Q: What surface of the target does this binder cover?

A: The target is a restriction endonuclease from Enterobacterales. The 67-residue minibinder lies across one of its helices and the neighbouring strands and loops, a surface mixing charged and nonpolar side chains.

Q: The target sequence is: MATVARRCEGVGAGARRSQEINTFPHFGQKIAYLRKIDPFVFEELLLEGFERRGFEVIRNRRYTGDGGIDGRVKIDGQTWLIQAKRYTSYIAVGHVRDFSDLLNATGARGFFCHTGKTREGTKSLIRGDSRMILVSGQKLLDLIATDAPFIPYPGYRPPTEMVHPEQETT

The starting binder is: MTRFERAAQREFNRVAKKYGQFEALGKDIVSSRLSRGFSRYAAYRAATTVIRLLASGALPLSDVHVQ

This is the structural model for those sequences.
Amino acid sequence: MATVARRCEGVGAGARRSQEINTFPHFGQKIAYLRKIDPFVFEELLLEGFERRGFEVIRNRRYTGDGGIDGRVKIDGQTWLIQAKRYTSYIAVGHVRDFSDLLNATGARGFFCHTGKTREGTKSLIRGDSRMILVSGQKLLDLIATDAPFIPYPGYRPPTEMVHPEQETT
Amino acid sequence: MTRFERAAQREFNRVAKKYGQFEALGKDIVSSRLSRGFSRYAAYRAATTVIRLLASGALPLSDVHVQ
């Protein structure tokens, strides 16, 4: 099986793609670039974005094509599933419902990450799901192509704002 | 059952058989979702997806809390 070789291909790829994204002057060109790259590269860019910010990321190295979860991230002891979908137009409400159903069935939380456009009806569905956070538009670009802080949910406190846990008593 | 519900059930049965260590959990998810008013189609799809994620390691069993 070629899965092991795939695991090694992601090292350093994010730095090259971040540099390439940043050569474009406008938001629309940056998003268009993300819509054109290899889907697996897009997925790896997202995972590397979380990793660069110090989150513990666990990659799913096998792709089944069945609404796949690309990885997960641990935040404050909670598992967050990461689903990455490349769209050139409006996102499919069915994909959002499937992800919502998965999170609801398991008690997990999740990031639905996409390059598409979101209709108001779909935004309402996402707002009604306390387990799901949308990552699109500028939030997506900031995660992938910059080192800007990522705030996964309102009230999250990055570790750099606090004394290091292992050394706080000394 | 509709044609789509039958197909979803068949796929669930295939996946649950293939990954038999997760079959009981998958059935629990289906039962719980039906009791909460989800359709057979939605229940089987969710359970199938959970089994696949468990089997691939994308989701550890310790993180599944049947709702």

How are candidates judged?

A: All structures and outcomes come from computer predictions of the interface, not from measurements. Each candidate is compared with the parent, the best design so far. Residues are the binder's unless assigned to the target.

Q: What does P60E do, in the loop after helix 3?

A: Predicted affinity rises sharply. Pro60 rests against target Arg72, and glutamate keeps that contact while adding a salt bridge. This pairing of opposite charges probably explains the gain. P60E is carried forward.

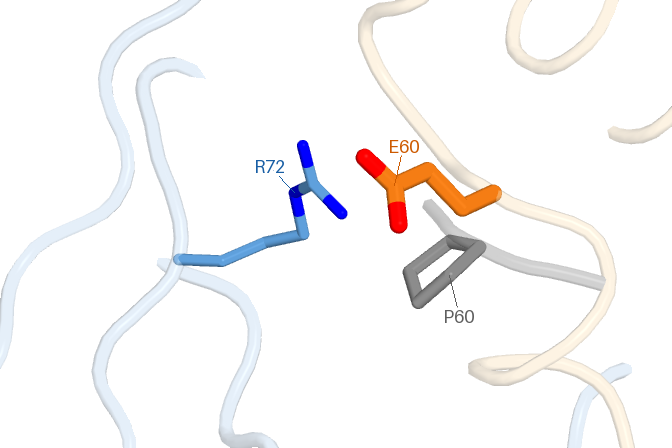
P60E beside target Arg72, with the old side chain gray, the new one orange and target residues blue. Only one of the repeated predictions is pictured each time, with dashes for its possible hydrogen bonds; a bond that most other predictions lack is treated as absent in the text.

Q: What about R36Y in helix 2 with V50Q in helix 3?

A: This is a far poorer predicted binder. In the parent, Arg36 hydrogen-bonds to target Asn104 and Val50 touches target Thr106. The candidate cannot be placed reliably, and neither mutation can be singled out.

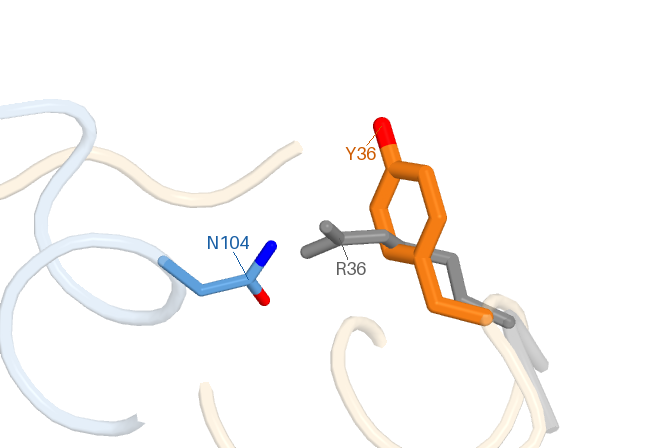
R36Y laid onto the parent's pose, near target Asn104.

Q: And D63P, in the terminal loop?

A: By the model, it is much less likely to bind. Asp63 forms a salt bridge with target Arg72 and a hydrogen bond with target Thr79. Proline's side chain can make neither and restricts the backbone, which may be why no dependable complex emerges.

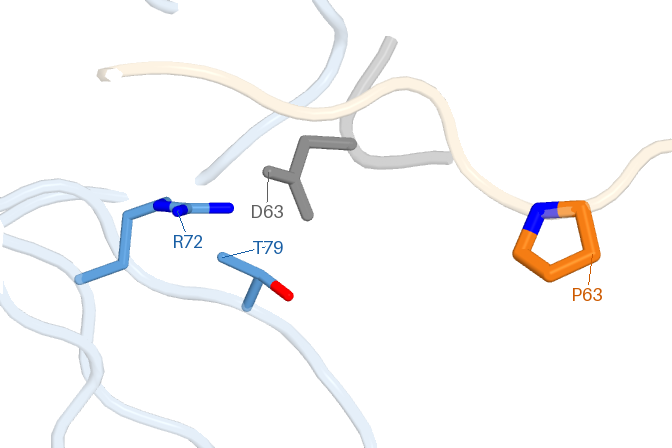
D63P superimposed on the parent's pose, with target Arg72 and Thr79.

Q: How does R45E, in helix 3, fare with D63N?

A: Predicted affinity falls steeply, leaving the binder's placement uncertain. Arg45 pairs with target Asp98, which glutamate would repel, while asparagine removes the charge facing target Arg72. Either mutation could be responsible.

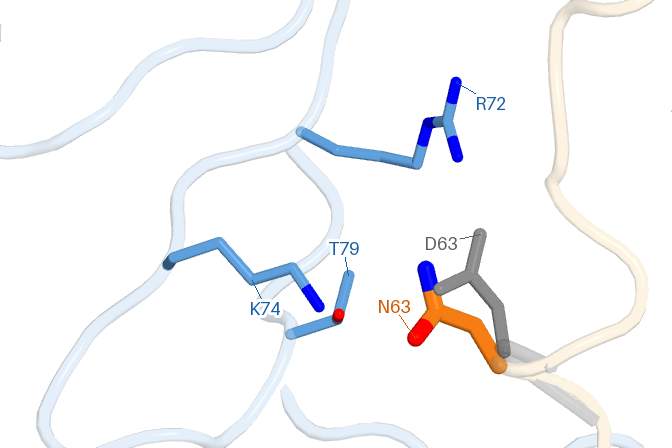
D63N laid onto the parent's pose, with target Arg72, Lys74 and Thr79.

Q: What of F4K in helix 1 and D28E in helix 2?

A: The pair gives a better predicted binder and joins the parent. Neither position has a steady target contact before or after. Leu53 gains a contact with target Ile69, but the interface offers no clear explanation.

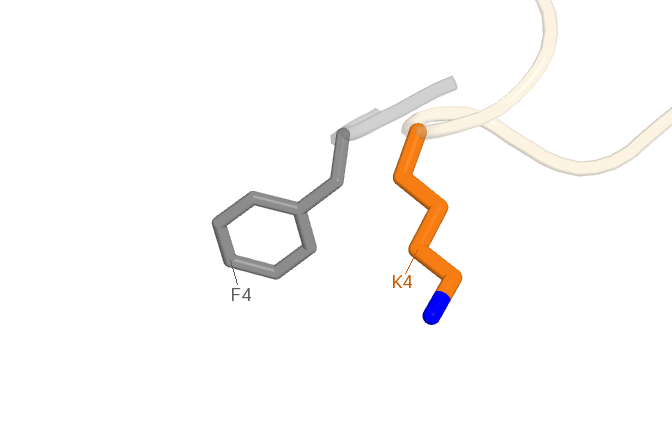
F4K, with no target residue close enough to draw.

Q: What happens with R45Y?

A: There is a large fall in predicted affinity. Tyrosine still lies against target Asp98 but cannot replace arginine's salt bridge, suggesting that this site needs positive charge more than bulk.

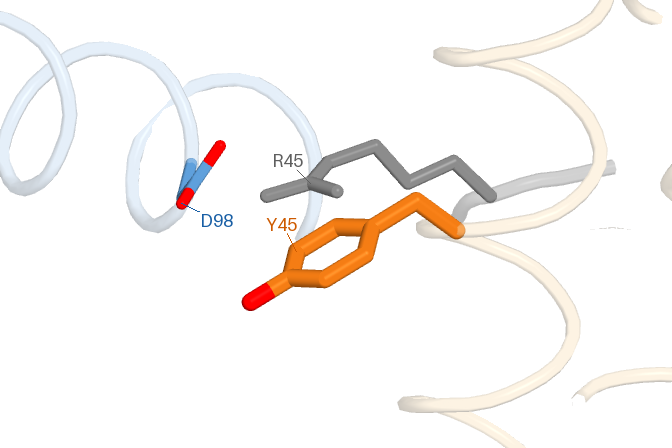
R45Y beside target Asp98.

Q: Does E60D make a difference?

A: Predicted affinity is essentially unchanged. The shorter aspartate loses some packing against target Arg72 but keeps the salt bridge, which seems sufficient. Glu60 stays.

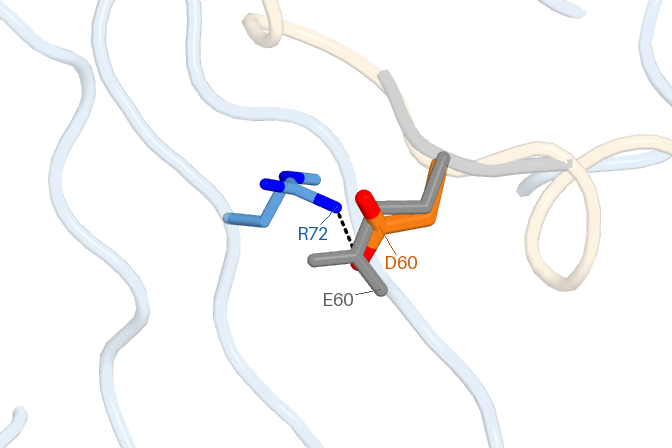
E60D beside target Arg72.

Q: How about two loop mutations, A58V and D63E?

A: The candidate is far less likely to bind, by the model. Val58 keeps alanine's backbone hydrogen bond to target Arg72 and adds contacts with target Asn60 and Ile69. Glu63 retains aspartate's links to target Arg72, Lys74 and Thr79. Some packing disappears elsewhere, including Leu59 against target Leu81, but the contacts do not readily explain so large a loss.

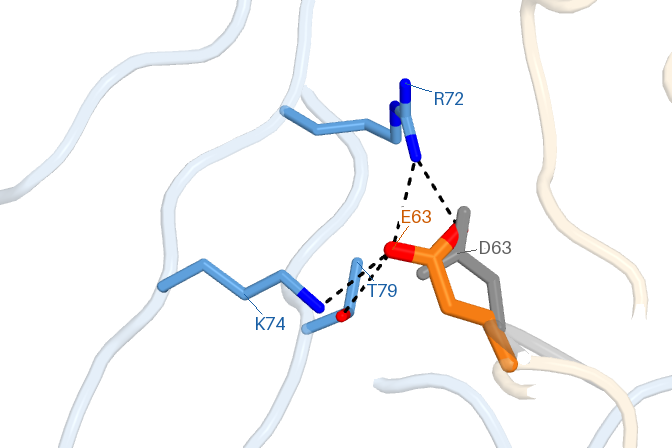
D63E with target Arg72, Lys74 and Thr79.

Q: What does R33M do in helix 2?

A: Predicted affinity rises, and the mutation is kept. Arg33 makes a salt bridge with target Asp101 and a hydrogen bond with target Asn104. Methionine instead nestles against target Asp101 and Ala105, while Ile29 also reaches that alanine and Arg36 bonds to the backbone of target Asn104. A flexible nonpolar side chain may fit this helix face better.

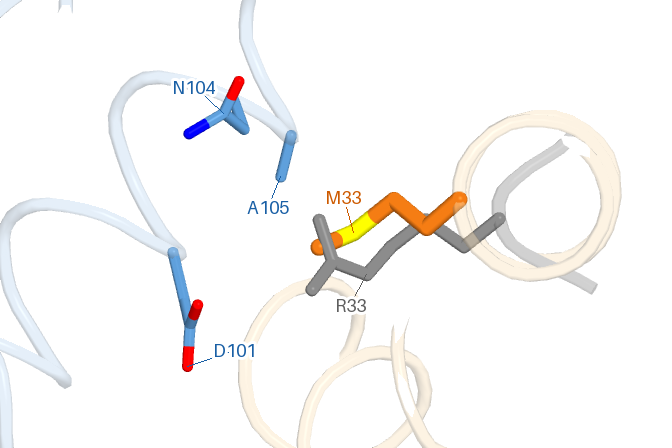
R33M with target Asp101, Asn104 and Ala105.

Q: And K4R, in helix 1?

A: It is about as good a predicted binder as the parent. Both side chains are positive and neither settles on the target, so Lys4 remains.

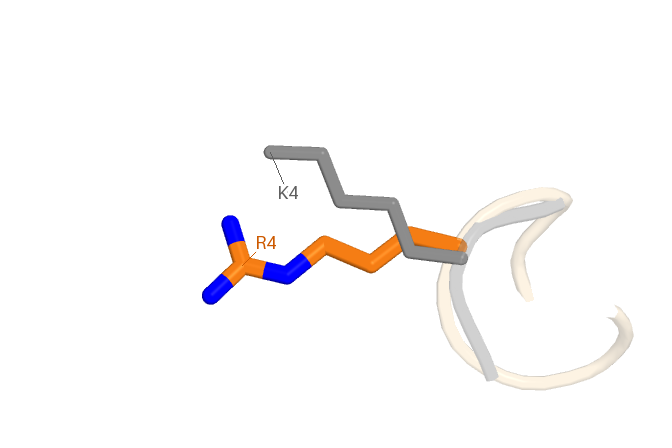
K4R, with no target residue within drawing range.

Q: What if E60D is combined with D63H?

A: Predicted affinity falls. Position 60 goes from grazing target Arg72 to grazing target Arg62. His63 leans on target Asn60 and Arg72, without aspartate's salt bridges or its hydrogen bond to target Thr79. The binder shifts, and Arg45 switches from target Asp98 to target Asp101. Since E60D alone is neutral in an earlier parent, histidine is the likelier cause.

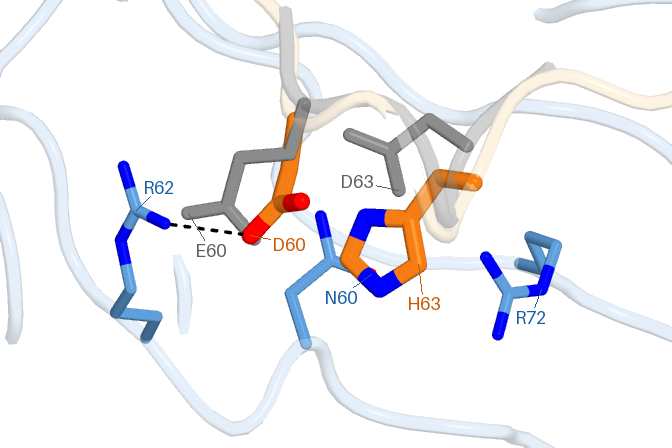
D63H and E60D with target Asn60, Arg62 and Arg72, the parent laid onto the new pose.

Q: What about F38Y, in the loop after helix 2, with R52L in helix 3?

A: Predicted affinity holds level, and the parent stands. Tyr38 keeps phenylalanine's contact with target Asn104 and adds a hydrogen bond to it. Arg52 only brushes target Tyr63, and leucine has no lasting partner. The effects may be small or may cancel.

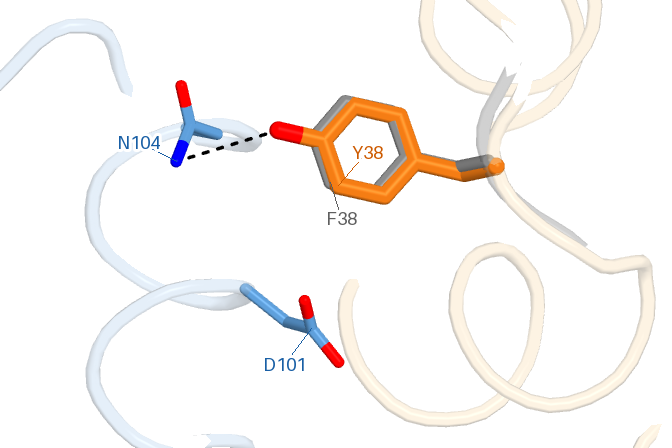
F38Y with target Asp101 and Asn104.

Q: How do A58S and E60Q compare?

A: The candidate is about equally likely to bind, by the model, and is not kept. Ser58 preserves the backbone bond to target Arg72 but loses contact with target Asn60, and Asp63 lets go of target Lys74. Gln60, like glutamate, just skims target Arg72, so charge at position 60 appears to matter little in this parent.

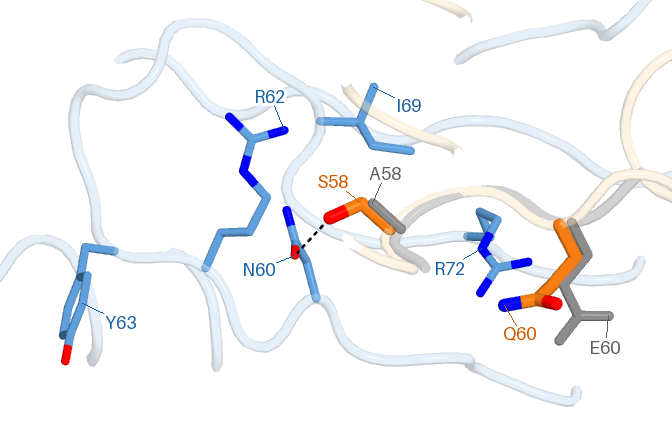
A58S and E60Q with target Asn60, Arg62, Tyr63, Ile69 and Arg72.

Q: And R36W, in helix 2?

A: There is no real change in predicted affinity, so Arg36 stays. Arginine bonds to the backbone of target Asn104 but sits near the positive target Arg131. Tryptophan hardly reaches that asparagine, and relief from repulsion may offset the lost bond.

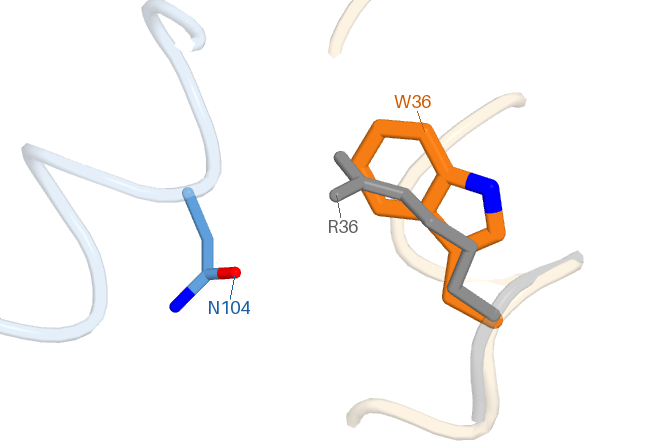
R36W beside target Asn104.

Q: What comes of A58W with V64H, both in the terminal loop?

A: The result is neither a better nor a poorer predicted binder, and the parent remains. Trp58 keeps alanine's contacts, spreads over target Arg59, Ile69 and Gly71, and hydrogen-bonds to the backbone of target Ile58 and Arg59. His64 touches target Thr106 as valine does. Here, wider contact brings no net gain.

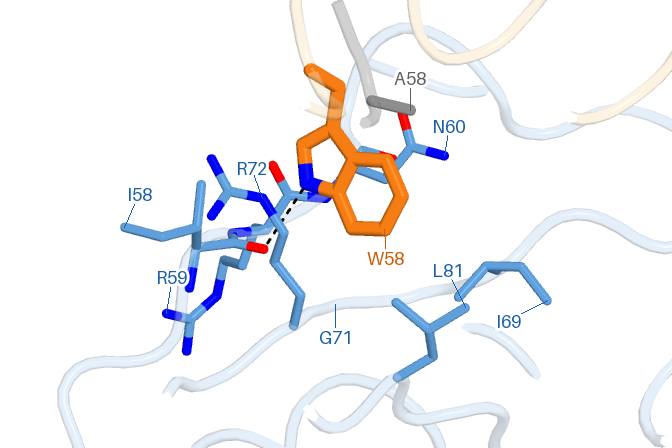
A58W with target Ile58, Arg59, Asn60, Ile69, Gly71, Arg72 and Leu81.

Q: And V64N with Q67D, at the binder's C-terminus?

A: Together they make a poorer predicted binder. Val64 loses its contact with target Thr106, and Gln67 its hydrogen bond to target Arg131. Neither replacement finds a steady partner. The binder shifts, separating Arg45 from target Asp98 and bringing it near the like-charged target Arg97. The tail may help hold the pose, though the two mutations cannot be judged separately.

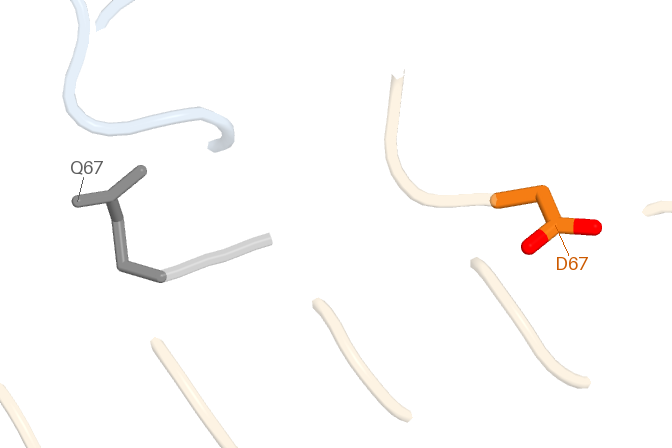
Q67D with the parent laid onto the new pose and no target residue near enough to draw.

Q: Which design ranks best overall?

A: The one carrying F4K, D28E, R33M and P60E, a far better predicted binder than the start, with a confidently modelled interface: MTRKERAAQREFNRVAKKYGQFEALGKEIVSSMLSRGFSRYAAYRAATTVIRLLASGALELSDVHVQ

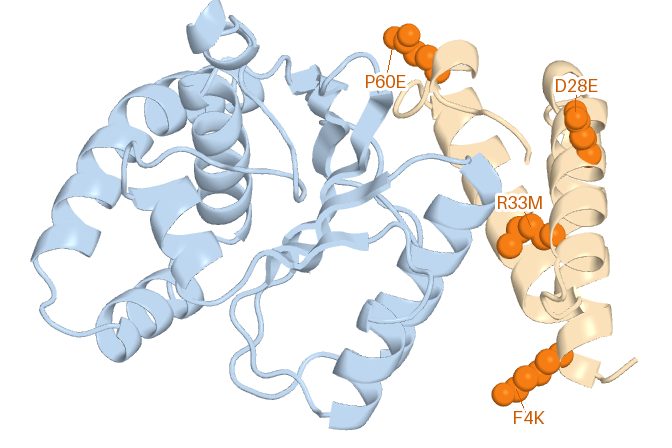
The final complex, with the target pale blue, the binder pale orange and the side chains of F4K, D28E, R33M and P60E as orange spheres.

Q: What does this target want from a binder?

A: The predictions favor two charged anchors: arginine at 45, facing target Asp98, and aspartate at 63, engaging target Arg72, Lys74 and Thr79. They also favor nonpolar packing along the target helix, with Met33 and Ile29 at target Ala105, Leu53 at target Leu102, and Val50 and Val64 at target Thr106. His65 adds a backbone hydrogen bond to that threonine.

At 60, glutamate is strongly favored over proline, although its salt bridge fades in the final design, and aspartate and glutamine each appear in candidates that match their parents. Positions 36, 38 and 58 accept some larger side chains without predicted benefit.

The predictions argue against removing the positive charge at 45 or making V64N and Q67D together. They also argue against replacing Asp63: every candidate that does so fares worse, even one that keeps the charge, though only proline is examined alone.